User: How does this starting nanobody sit on its target, the endoribonuclease YbeY?

Target: MNPELSLSVQYGVAEPRLPRWRLRRWAQRALDGAARDGLAECARAELSLRLVGQAEGRRLNHAYRERDYATNVLTFEYGTDPLGTARGDIVICVPVLAREAREQGKTLLDHAAHLTVHGVLHALGYDHIKARDARRMEALETAILTGMRIADPYA

Starting design: ELQLVESGGGLVQAGGSLTVSCAASGSTFRSYTMGWSRQAPGKERELVAEIEQYGTTYYADTVKGRFTISRDNAKNTLYLQMNSLKPEDTAMYYCAADEHPIRVNILIRYWGQGTQVTVSG

Backbone model:
């Protein structure tokens, strides 16, 4: 049984290579993977994904992490309500994503897919605080991405 | 849990150079954004430099061009190369690790115990 995804995509900057349908596909695959893994105990997820530029990315990272620079992804986990709906917000900074992809020799699409999947899993409560949890999350990310024919980001 | 141990601090003359290191154990080092912060006596701790999982670096304006942060994921080690040191750089230098991607409503940051850098002259 596949959980239901409601995804709101907001464009703080234009990025034609990341249309709403592509981001939704990646997020749905992450949610489906989390459901099969069994950690996410939700029937549905209500998520937002905002694409931001350098200035907004810097401002948000400063406001919420006290770091005066733009980071690649910020994730807000709000938990699962009594009706079984998990909620979270994800912010991806496009200039940082593009720089990282270039520096790693990856396509922008492959790196964006990884960051989207990773952000969704964090919004659903996955973490890597303990080694066991880190291995579980990374294995799940790899399975989701390789199922979409995207290279293992942890190889 | 991730554990961080700094080393390499010491006394150095103004204009000199020093490298501090941070050894990480107990978790997946590559998964963290790693950084250096410093605290001089009577002052608040301030961020000096960070290096994210995929190599993106950030430097405080006061150290740009003089300090270089790097990481060696095979050795689980973080480095800070400090050149052209000034008396104002005198501080306890702390290694820090943030979970990646960073969850802002659950901010988890690990700290080492620090290594003292003293710049004379």
């Amino acid at each position: 049984m596949n959980p239901e995804l409601s995804l709101s995509v907001q464009y703080g900057v234009a990025e034609p290579r990341l249309p709403r349908w592509r981001l939704r596909r990646w997020a749905q695959r992450a949610l489906d993977g989390a459901a099969r893994d069994g950690l996410a105990e939700c029937a549905r997820a209500e998520l937002s994904l905002r694409l931001v530029g350098q200035a907004e990315g810097r401002r948000l990272n400063h406001a919420y992490r006290e770091r005066d620079y733009a980071t690649n992804v910020l994730t807000f986990e709000y938990g699962t309500d009594p009706l079984g709906t998990a909620r979270g917000d994800i912010v991806i900074c496009v200039p940082v994503l593009a720089r990282e992809a270039r520096e790693q020799g990856k396509t922008l699409l492959d790196h964006a897919a990884h960051l989207t999947v990773h952000g969704v899993l964090h919004a659903l409560g996955y973490d890597h605080i303990k080694a066991r949890d880190a291995r579980r999350m990374e294995a799940l990310e790899t399975a989701i991405l390789t199922g979409m024919r995207i290279a293992d980001p942890y190889a | 849990e991730l554990q961080l141990v700094e080393s390499g601090g010491g006394l150095v003359q103004a204009g000199g150079s020093l490298t501090v290191s941070c050894a990480a154990s107990g978790s997946t080092f590559r998964s963290y954004t790693m950084g250096w912060s410093r605290q001089a006596p009577g002052k608040e701790r301030e961020l000096v430099a960070e290096i994210e999982q995929y190599g993106t670096t950030y430097y405080a304006d006061t150290v740009k061009g003089r300090f270089t942060i790097s990481r060696d994921n095979a050795k689980n080690t973080l480095y800070l190369q400090m050149n052209s040191l000034k008396p104002e750089d005198t501080a306890m230098y702390y290694c820090a690790a943030d979970e990646h991607p960073i969850r802002v409503n659950i901010l988890i940051r690990y700290w080492g115990q620090g290594t003292q850098v003293t710049v004379s002259g």

Model: The binder's CDR3 pairs backbones with target Thr75 and lies against target His118, His122 and His128. CDR2 meets target Arg65, Arg67, Tyr69 and Glu100, while CDR1 reaches the helix carrying target Glu138. Numbering is sequential along each chain. All structures here are models, and the effects on binding are predicted from them, not measured.

User: What does trial 1 show for binder aspartate 98 to isoleucine and arginine 109 to glycine?

Model: Asp98 forms a salt bridge with target Arg65, while Arg109 faces the like charges of target Arg65 and Arg67. Predicted binding is reduced. Ile98 only grazes Arg65, and losing the bridge probably outweighs any relief from repulsion.

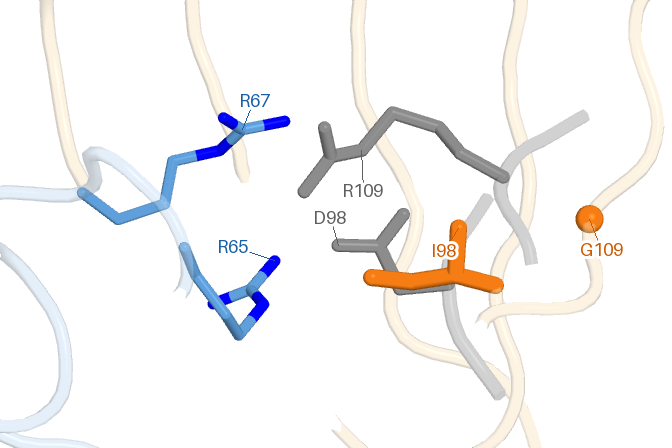
Binder aspartate 98 to isoleucine and arginine 109 to glycine (old gray, new orange), with target Arg65 and Arg67 in blue. Only one of the repeated predictions is pictured each time, with dashes for its possible hydrogen bonds; only those that persist from model to model count as bonds in the text.

User: And glutamate 52 to arginine with isoleucine 108 to leucine?

Model: Glu52 hydrogen-bonds to target Thr71 near target Glu100, and Ile108 touches target Ile129. The pair underperforms badly in silico. No reliable pose emerges, so contacts cannot explain why.

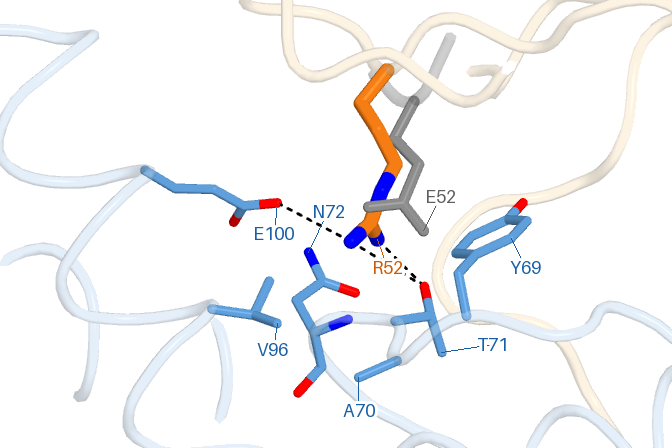
Glutamate 52 to arginine, with target Thr71 and Glu100.

User: What about threonine 28 to alanine and isoleucine 106 to valine?

Model: Thr28 rests on target Ala134, and Ile106 brushes target Glu77. Predicted binding is essentially unchanged. Ala28 meets target Lys130 instead and Val106 has no lasting partner, suggesting that little is lost.

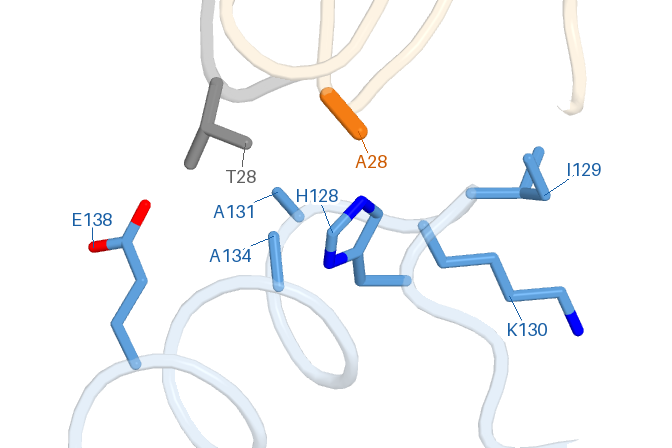
Threonine 28 to alanine, with target Lys130 and Ala134.

User: How do glutamate 99 to leucine and histidine 100 to glycine fare?

Model: Glu99 lies against target His122, Asp127 and His128, while His100 hydrogen-bonds to target Asn72 and His128. The variant is about level with the running best. Leu99 contacts target His128 and Ile129, and removing an acid beside Asp127 may offset the lost hydrogen bonds.

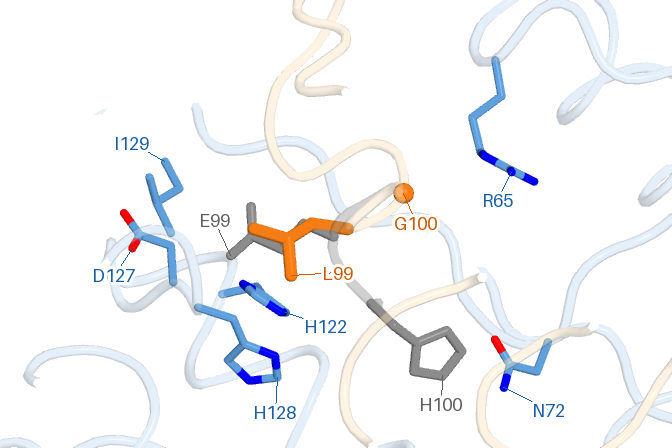
Glutamate 99 to leucine and histidine 100 to glycine, with target Asn72 and Asp127.

User: What if glutamate 99 to leucine comes with asparagine 105 to glycine?

Model: Glu99 starts as before, and Asn105 touches target Phe76 and bonds to target Glu77's backbone. Again, predicted binding holds steady. Leu99 finds the same partners and Gly105 has none, so the asparagine looks dispensable here.

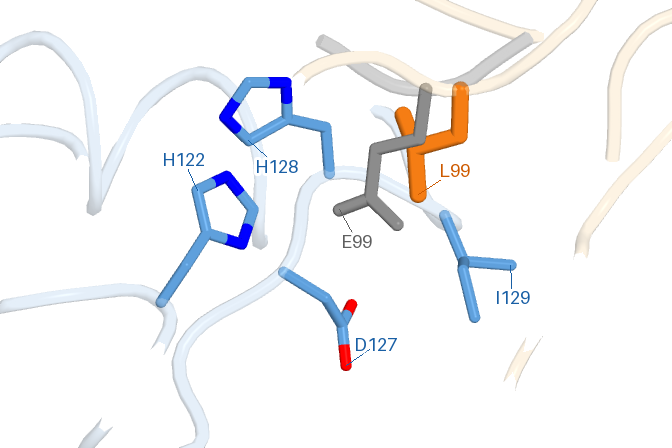
Glutamate 99 to leucine, with target His128 and Ile129.

User: And glutamine 53 to glutamate with histidine 100 to glycine?

Model: Gln53 has no stable contact, while His100 bonds to target Asn72 and His128. This trial underperforms in silico. Gly100 loses those bonds, and Glu53 sits near target Glu138. Since the glycine is tolerated alongside Leu99, repulsion between the acids is a plausible cause.

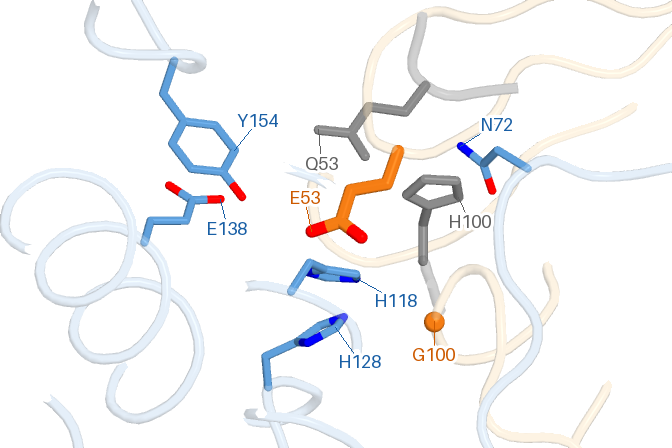
Glutamine 53 to glutamate and histidine 100 to glycine, with target Asn72 and Glu138.

User: What about glutamine 53 to lysine and tyrosine 54 to leucine?

Model: Gln53 is free, whereas Tyr54 nestles among target Glu100, Gln104, His111 and His114. Predicted binding stays about the same. Lys53 makes a salt bridge with target Glu138, and Leu54 moves to target His118 and Tyr154. The bridge may compensate for the lost ring.

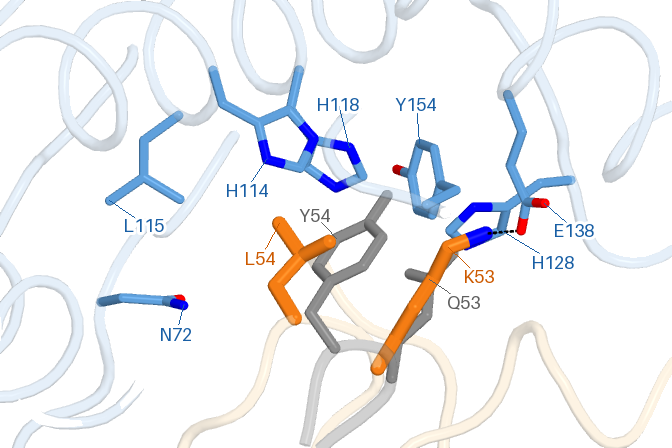
Glutamine 53 to lysine and tyrosine 54 to leucine near target His114 and Glu138, with the old binder overlaid on the new pose.

User: How about threonine 28 to valine and threonine 56 to asparagine?

Model: Thr28 touches target Ala134, and Thr56 hydrogen-bonds to target Glu100. The pair outperforms the start in silico and becomes the running best. Val28 covers target Ala131 and Ala134, while Asn56 bonds to target Arg99 and the backbone of target Ala70. Nonpolar valine suits the alanines, and an amide can both donate and accept hydrogen bonds, so either mutation could be responsible.

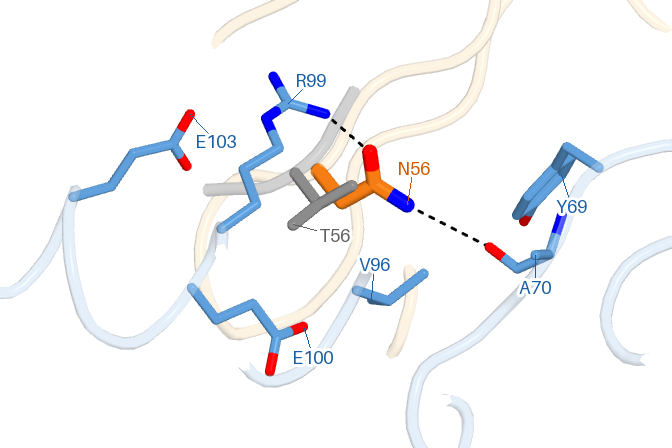
Threonine 56 to asparagine, with target Ala70 and Arg99.

User: On that design, what do arginine 30 to asparagine and asparagine 105 to tyrosine do?

Model: Arg30 now pairs with target Glu138 and touches target Tyr154, while Asn105 bonds to target Glu77's backbone. Predicted binding is sharply reduced. The lost salt bridge or the added bulk might matter, but the pose is too uncertain to tell.

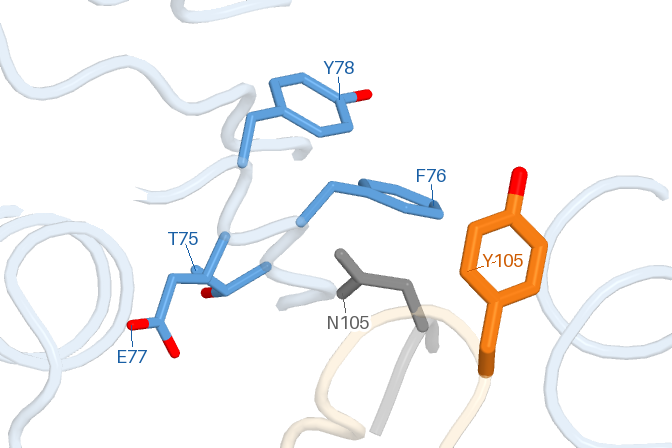
Asparagine 105 to tyrosine, with target Phe76 and Glu77.

User: And glutamate 52 to leucine with asparagine 56 to aspartate?

Model: Glu52 bonds to target Thr71, and Asn56 to target Ala70 and Arg99. In silico, this underperforms by a wide margin. Leu52 touches target Tyr69 but cannot keep the hydrogen bond. Asp56 gains a salt bridge to Arg99, yet nearby target Glu100 and Glu103 probably repel it.

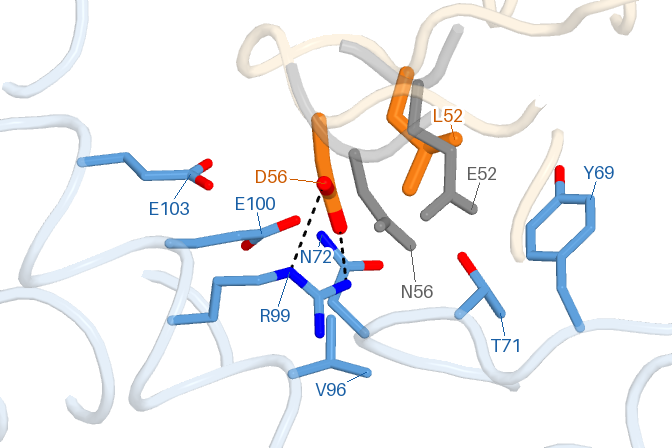
Glutamate 52 to leucine and asparagine 56 to aspartate, with target Thr71, Arg99 and Glu103.

User: What happens with histidine 100 to tryptophan and proline 101 to asparagine?

Model: His100 bonds to target Asn72, His118 and His128, and Pro101 sits against target Val73, His118 and His122. No clear change in binding is predicted. Trp100 leans on His118 and Asn101 on His122, perhaps preserving enough packing.

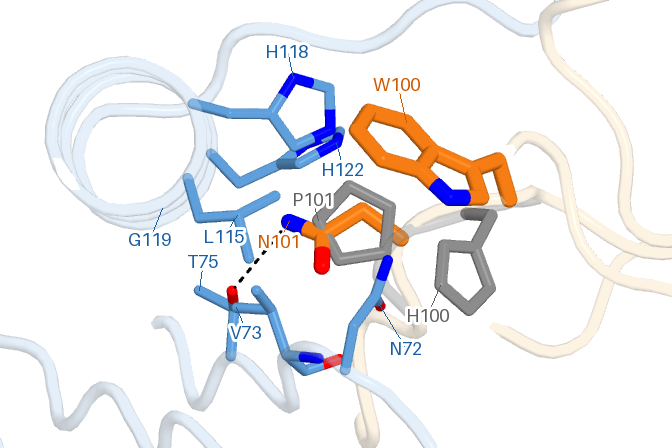
Histidine 100 to tryptophan and proline 101 to asparagine, with target His118 and His122.

User: What about tyrosine 32 to phenylalanine and isoleucine 106 to methionine?

Model: Tyr32 bonds to the backbone of target His128 and Ile129, and Ile106 skims target Glu77. The result roughly matches the running best. Phe32 makes only faint contact and Met106 none that lasts, so the hydroxyl appears optional.

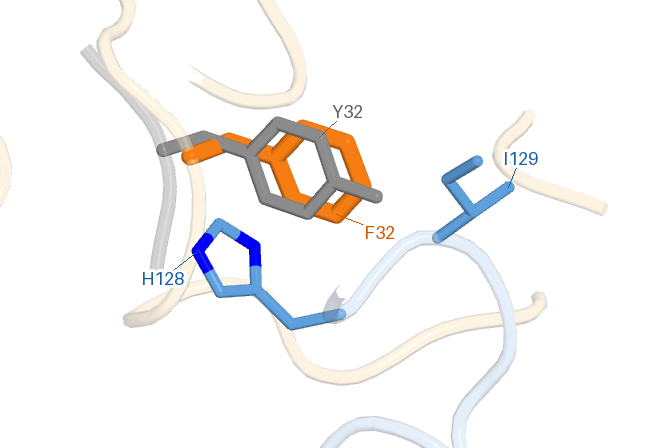
Tyrosine 32 to phenylalanine, with target His128 and Ile129.

User: And tyrosine 32 to arginine with asparagine 56 to aspartate?

Model: Tyr32 holds those same backbone bonds, and Asn56 links target Ala70 and Arg99. Predicted binding falls steeply. Arg32 keeps a bond to target His128, while Asp56 bridges to Arg99 but loses Ala70 and sits near target Glu103. Two large losses cast suspicion on Asp56, although neither isolates it.

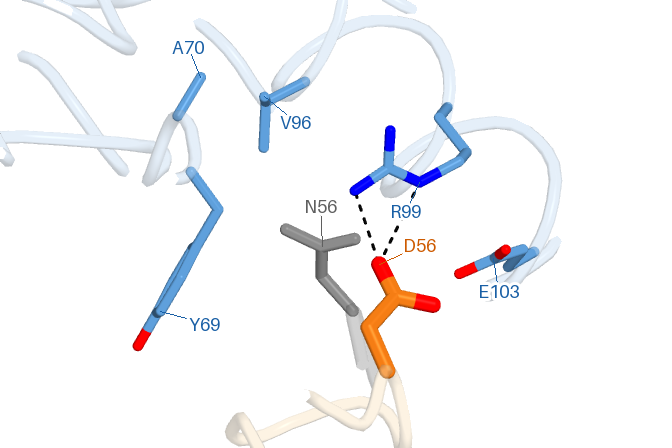
Asparagine 56 to aspartate, with target Ala70, Arg99 and Glu103.

User: How do tyrosine 58 to arginine and isoleucine 102 to valine fare?

Model: Tyr58 lies against target Tyr69, while Ile102 touches target Arg65 and pairs backbones with target Thr75. They underperform severely in silico, with no dependable pose. An arginine might be unwelcome near the target's basic loop, but that is conjecture.

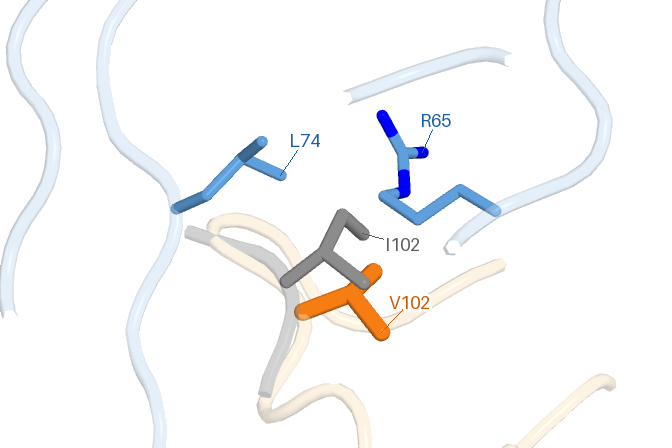
Isoleucine 102 to valine, with target Arg65 and Leu74.

User: What about glutamate 99 to serine and isoleucine 102 to tryptophan?

Model: Glu99 contacts target His122 and His128, and Ile102 meets target Arg65 and Thr75. Predicted binding is improved, and both mutations join the running best. The pose shifts: Trp102 keeps the Thr75 backbone bond, hydrogen-bonds to His122 and spreads over target Asp127, His128 and Ile129. Ser99 scarcely reaches the target, so it may make room for the large ring, though their contributions cannot be separated.

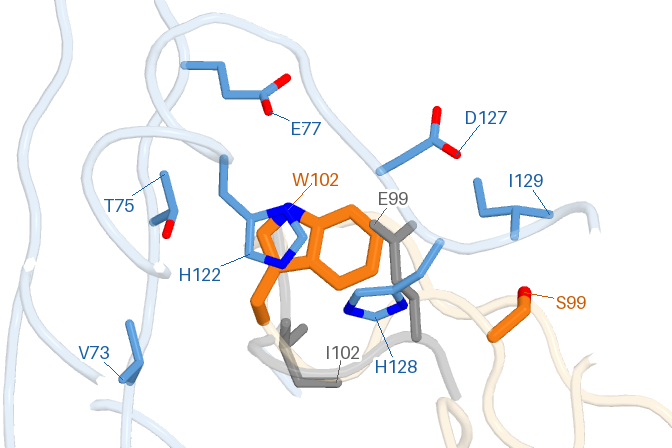
Glutamate 99 to serine and isoleucine 102 to tryptophan, with target Thr75, His122 and His128.

User: From there, what do tyrosine 32 to tryptophan and valine 104 to tryptophan do?

Model: Tyr32 bonds to target Ile129's backbone, while Val104 fits against target Tyr64, Leu74 and Phe76 and pairs backbones with target Thr75. The variant underperforms in silico. Trp32 still touches Ile129, and Trp104 reaches Tyr64 and Phe76, but both hydrogen bonds vanish. Bulk at 104 may pry the loop off the strand.

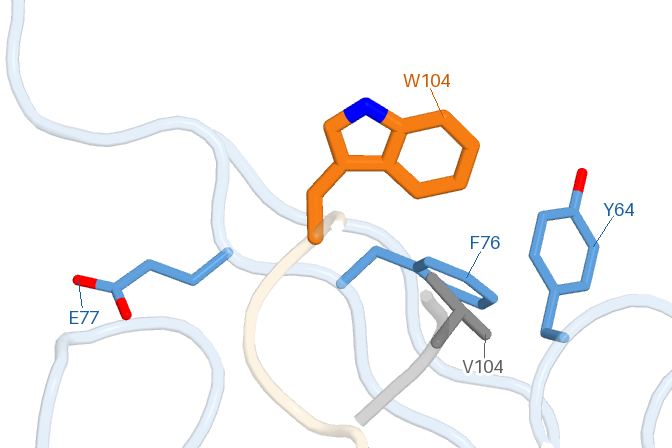
Valine 104 to tryptophan near target Tyr64 and Phe76, with the old binder overlaid on the new pose.

User: And serine 31 to tyrosine with histidine 100 to glycine?

Model: Ser31 touches target His128, and His100 contacts target Arg65 and Ile129. Predicted binding is about unchanged. Tyr31 adds packing against target Ala134 and a bond to target Glu138, but Gly100 makes little contact and binder Trp102 loses its hydrogen bonds. These gains and losses may cancel.

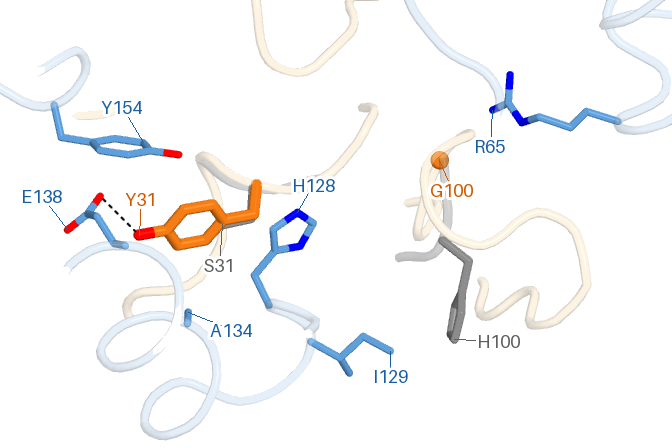
Serine 31 to tyrosine and histidine 100 to glycine, with target Arg65, His128 and Glu138.

User: Which design is best overall?

Model: The one carrying Val28, Asn56, Ser99 and Trp102 far outperforms the start in silico, with a confidently modelled interface.

Final design: ELQLVESGGGLVQAGGSLTVSCAASGSVFRSYTMGWSRQAPGKERELVAEIEQYGNTYYADTVKGRFTISRDNAKNTLYLQMNSLKPEDTAMYYCAADSHPWRVNILIRYWGQGTQVTVSG

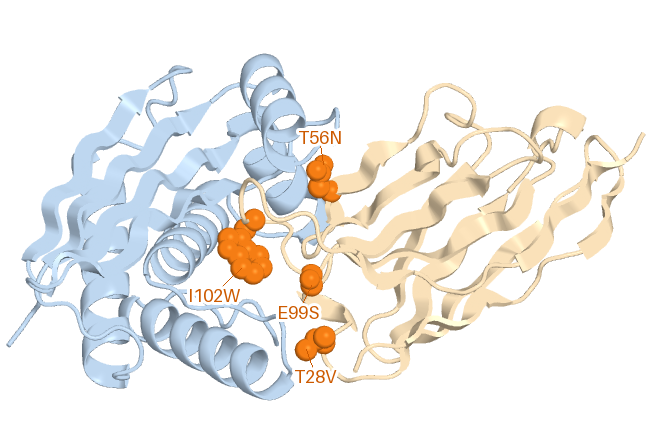
The final complex, with the target pale blue, the binder pale orange and the mutated side chains as orange spheres.

User: So what does this target want from a binder?

Model: The predictions favor a CDR3 that pairs backbones with target Thr75, with a large aromatic at binder 102 against target His122 and His128, a small residue at 99 and a compact nonpolar one at 104. In CDR2, they favor a neutral amide at 56, Glu52 bonding to target Thr71, and Tyr58 against target Tyr69. Binder Glu50 and Asp98 complement target Arg67 and Arg65, binder Arg30 pairs with target Glu138, and nonpolar Val28 rests on target Ala131. Binder position 100 is fairly tolerant.

The models argue against acids at binder 53 and 56, bulk at 104, and giving up the polar contacts at 30, 52 and 98. Because every trial combines two mutations, each of these preferences remains an inference.